Residue replacements in a minibinder against lipoprotein LpqH

The target was lipoprotein LpqH from Mycobacteriaceae.

Target sequence: MPPGTAQVTINDHALPETHAVKCVPMGSLTAVTTGDSAVGTNAFVSNESALTAKSVNISNLGGFTGSFADGLQGAAGVTLQGYTYTIRGRAEGFDTDNASLRAVGTFTIKVAC

Starting binder sequence: SKEEYKRKILKYLRQMEEFARESKERPLIRFVRLIIRAIIKELEDEDTSESTLEPVHNLAKQIFRLIRRIVARLRRRRRRRRRRRRR

All structures and outcomes here were predicted by computation, and none was tested experimentally.

1. The first replacement was V56H, in the binder's third helix, where the valine lay against target M26. The predicted interaction between the target and the V56H variant suffered badly. The variant could not be placed on the target with confidence, so its contacts were unknown. A larger, polar ring may have been a poor partner for the nonpolar methionine. The starting sequence remained the working design.

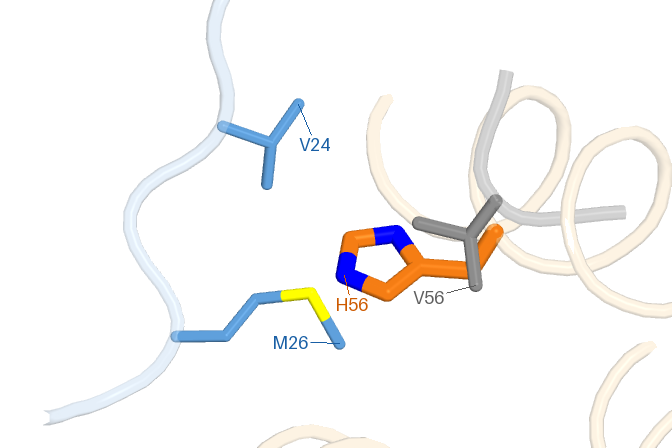
V56H is shown with the old side chain in gray, the new one in orange, and target V24 and M26 in blue. The close-ups each come from a single predicted structure, whose polar contacts are dashed; only those that persist from model to model count as bonds in the text.

2. L28W changed a leucine in the binder's second helix that touched target L72. Binding was evaluated for L28W, which hurt it severely in the prediction. No reliable bound arrangement emerged. Two leucines make a compact hydrophobic pairing, and the much larger indole probably did not fit the same space. The binder kept L28.

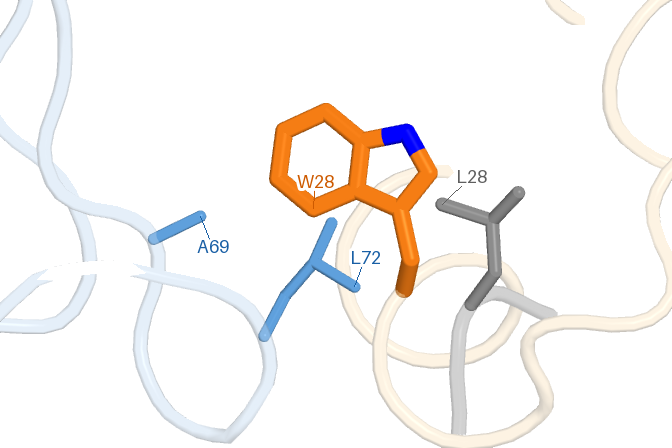
L28W is shown beside target A69 and L72.

3. I70A shortened a third-helix isoleucine that also rested on target L72. The replacement was predicted to compromise affinity for the target heavily, and was dropped. The binder's position became uncertain. Alanine's lone methyl group presumably could not supply the hydrophobic contact that isoleucine had made.

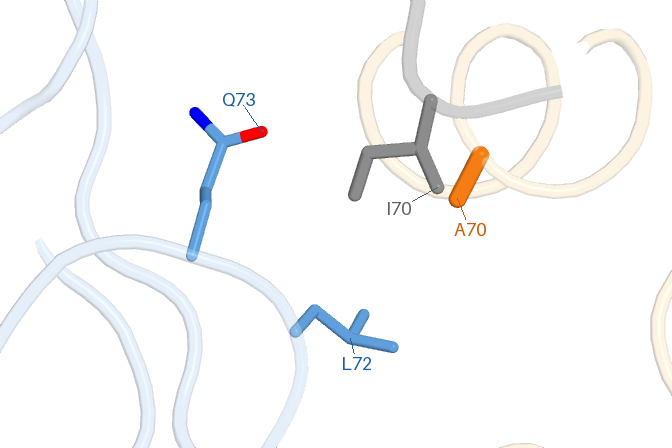
I70A is shown with target L72 and Q73.

4. P55K replaced a third-helix proline that sat against target K22. With P55K, predicted binding weakened. The lysine touched target V24 instead, and among other shifts, binder T52 lost target V24 and binder A38 lost target M26. A flexible, positively charged side chain may have been ill suited to a spot beside the target's own lysine. The working design was unchanged.

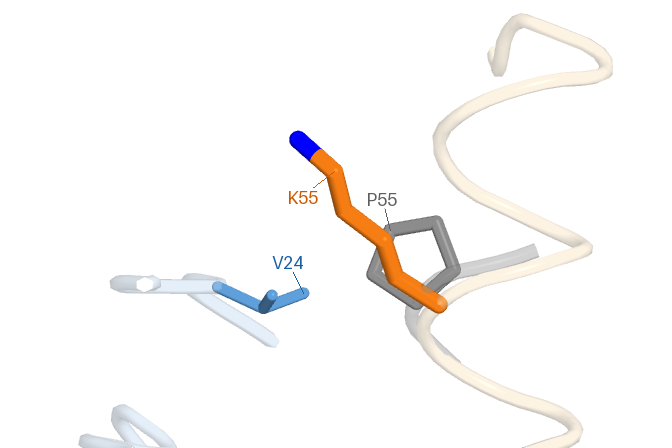
P55K is shown with target V24, the earlier binder overlaid on the new pose.

5. R83G removed an arginine near the binder's C-terminus that had no consistent contact with the target. The modelled interaction was essentially unaffected. Glycine made no lasting contact either, although binder A38 lost touch with target M26. The position probably lay too far from the interface to matter much, and the replacement was not carried forward.

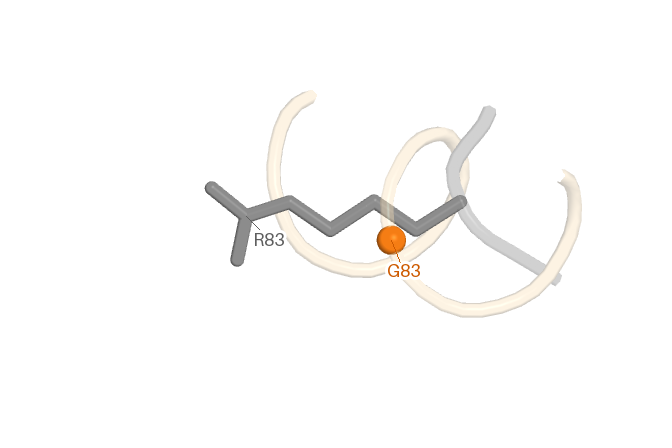
R83G is shown with the earlier binder overlaid on the new pose and no target residue near enough to draw.

6. L34W enlarged a second-helix leucine that contacted target L29 and K54. When evaluated, L34W hurt predicted binding. The tryptophan kept both partners, reached target S46 and formed a hydrogen bond to target E48. Elsewhere, binder R77 gained a salt bridge to target E92, but binder R80 came near the like-charged target R102, and binder A38, T52 and N58 lost contacts. Making room for the ring may have cost more than it returned, so the leucine stayed.

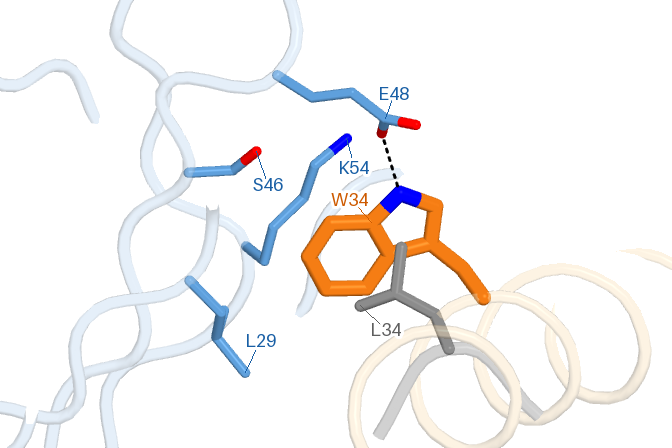
L34W is shown among target L29, S46, E48 and K54.

7. F31L replaced a second-helix phenylalanine that lay across target S55, A69 and L72. The replacement boosted predicted affinity for the target. The leucine settled against target K54, and the surrounding contacts shifted: binder P27 met target L72 and binder I39 met target M26, while binder A38 and V56 left that methionine. The smaller side chain may have let the helix seat more comfortably. The F31L variant became the working design.

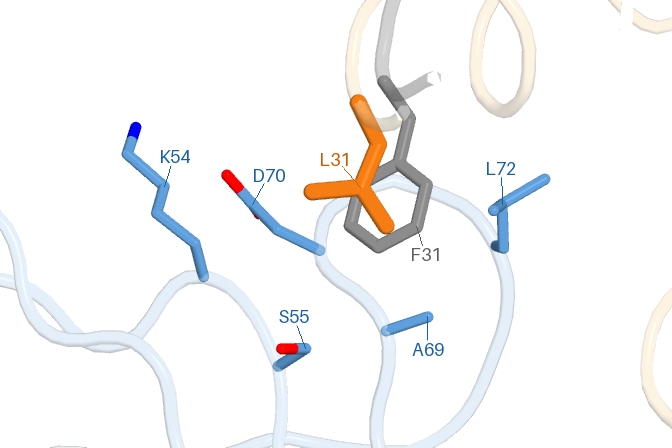
F31L is shown with target K54, S55, A69, D70 and L72.

8. R69Y changed a third-helix arginine that by this round only grazed target N57 and T65. With R69Y, computed binding weakened. The tyrosine found no stable partner, and no other contact changed, so the contacts offered little explanation. A flexible, charged residue may simply have suited this polar patch better. The arginine was retained.

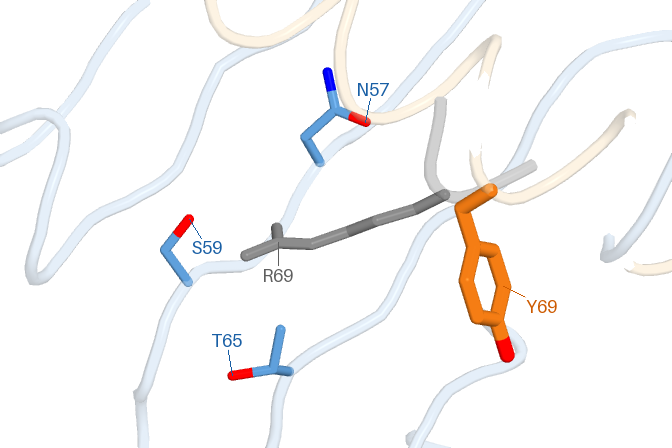
R69Y is shown near target N57, S59 and T65.

9. L28P put proline in place of the second-helix leucine that leaned on target L72. The predicted interaction between the target and the L28P variant suffered greatly, and the variant was set aside. It gave no dependable model of the complex. Proline has less reach than leucine and, directly after binder P27, may have distorted the local backbone. Together with L28W, this suggested a need for something close to leucine's size and shape.

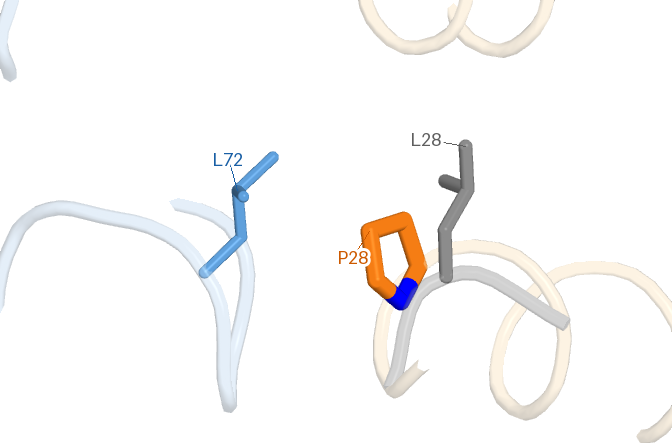
L28P is shown next to target L72.

10. R73M replaced a third-helix arginine that, in the working design, formed a salt bridge with target E92 while lying near the positive target R102. Binding was computed for R73M, which hurt it sharply. Methionine made no persistent target contact, binder P55 lost target K22, and binder R77 took over from R76 as the like charge near target R102. The salt bridge was probably worth more than any relief from repulsion, and the binder kept R73.

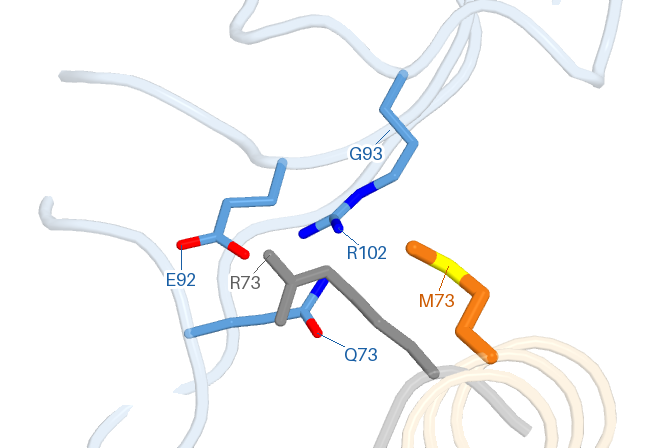
R73M is shown with target Q73, E92, G93 and R102.

11. L34F placed phenylalanine where the binder's leucine met target L29 and K54. The replacement compromised predicted affinity and was not kept. The ring held both contacts and added target S46, while binder P55 reached target V24 and binder L59 reached target A31. As with tryptophan, extra contact brought no benefit, which suggested that this site preferred a smaller aliphatic side chain to a rigid ring.

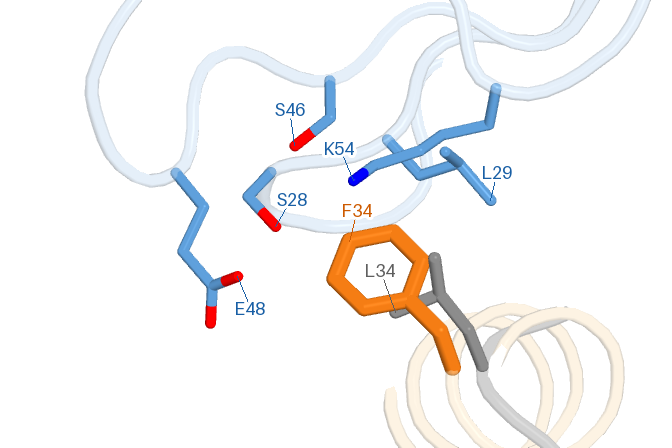
L34F is shown among target S28, L29, S46, E48 and K54.

12. I39L exchanged the second-helix isoleucine touching target M26 for its isomer. With I39L, modelled binding weakened. The leucine touched the same methionine and nothing was gained or lost elsewhere, so the contacts did not account for the result. Moving the branch point may have subtly worsened the fit without reaching a new partner. The working design stayed as it was.

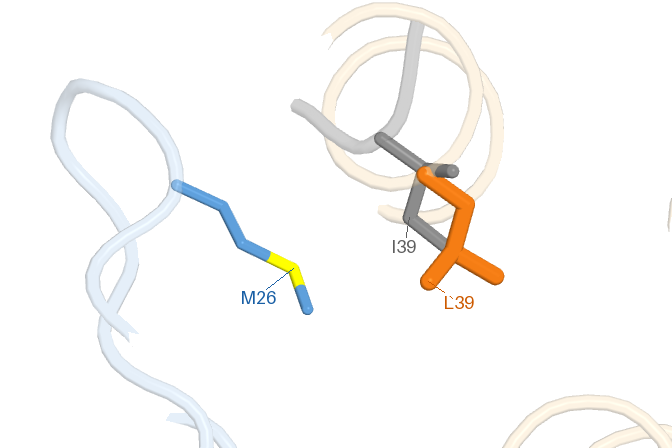
I39L is shown beside target M26.

13. I39F put an aromatic ring at the same position, where isoleucine's only partner was target M26. The predicted interaction between the target and the I39F variant benefited. Phenylalanine contacted both target M26 and F44, and binder A38 regained target M26. Aromatic rings pair well with methionine and with each other, and this one probably spanned a hydrophobic gap that neither isoleucine nor leucine could. I39F joined F31L in the working design.

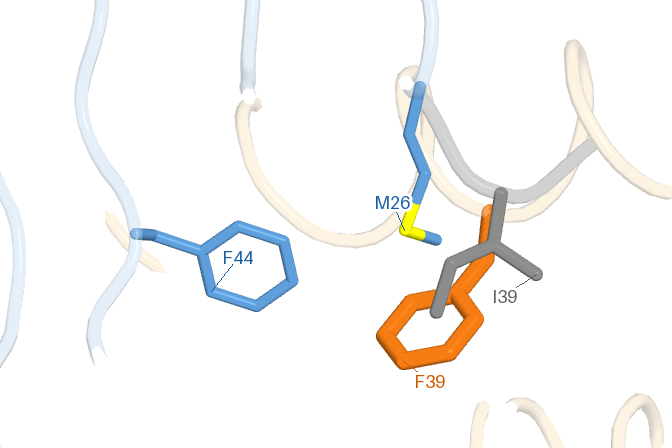
I39F is shown with target M26 and F44.

14. L59F enlarged a third-helix leucine nestled against target N42 and F44. On evaluation, L59F hurt predicted binding. The phenylalanine retained those neighbors and added target A31, T33 and A43, so lost contact was not the explanation. The ring may have crowded a site that leucine already filled adequately. The replacement was discarded.

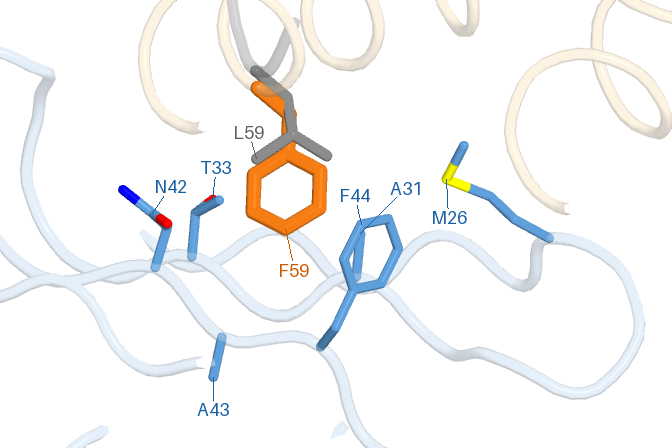
L59F is shown among target M26, A31, T33, N42, A43 and F44.

15. I70H introduced histidine where the binder's isoleucine pressed against target L72. The replacement severely compromised computed affinity for the target, and the isoleucine stayed. The bound arrangement was too uncertain for contacts to be read. Since both a small nonpolar residue and a larger polar one had fared badly here, the position appeared to need bulk and hydrophobicity together.

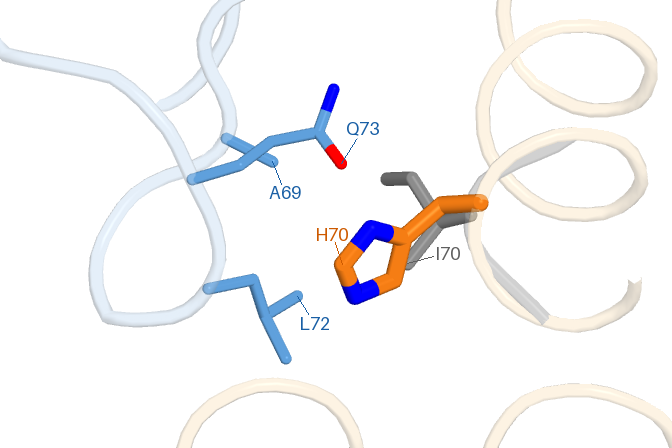
I70H is shown overlaid on the earlier design's pose, with target A69, L72 and Q73.

16. P55F replaced the third-helix proline whose partner was target K22. With P55F, predicted binding improved. The phenylalanine covered target K22, V24 and T33, and binder Q62 gained a hydrogen bond to target N42. That bond had also appeared with P55K, so neither it nor the removal of proline seemed sufficient. More likely, a broad, uncharged ring suited these strand residues, including the hydrocarbon stem of the target's lysine. P55F was carried forward.

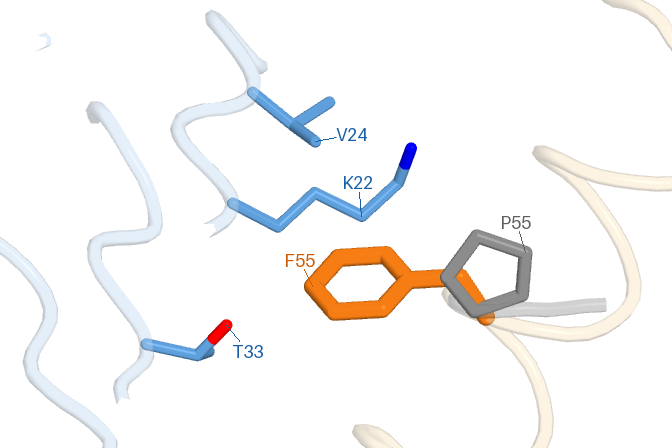
P55F is shown with target K22, V24 and T33.

The best design overall was F31L+I39F+P55F, which was predicted to bind far better than the starting sequence and had a confidently modelled interface.

Final binder sequence: SKEEYKRKILKYLRQMEEFARESKERPLIRLVRLIIRAFIKELEDEDTSESTLEFVHNLAKQIFRLIRRIVARLRRRRRRRRRRRRR

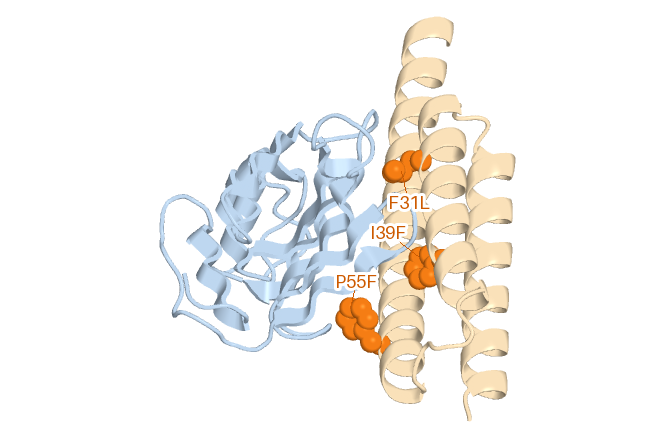
The final complex is shown with the target in pale blue, the binder in pale orange, and the side chains of F31L+I39F+P55F as orange spheres.

Taken together, the predictions favored a binder that laid two helices across the target's strands with mostly hydrophobic side chains. The loop residue L72 of the target called for medium-sized aliphatic partners, binder L28 and I70, and every replacement tried at those positions was very costly. Target F44 was covered by binder I35, F39, L59 and I63, though I35 and I63 were never varied. Phenylalanine was favored at binder position 39, spanning target M26 and F44, and at position 55, over target K22, V24 and T33. Leucine was preferred to the aromatic residues tried at binder positions 31, 34 and 59.

Among the polar residues, binder Q62 hydrogen-bonded to target N42. Arginine was favored over the alternatives tried at binder positions 69 and 73, although neither arginine held a steady contact in the final model. The predictions argued against histidine at binder positions 56 and 70, alanine at 70, proline or tryptophan at 28, leucine at 39 and lysine at 55. They also argued against adding bulk merely to touch more of the target, since larger rings at binder positions 34 and 59 did just that and still lowered predicted affinity.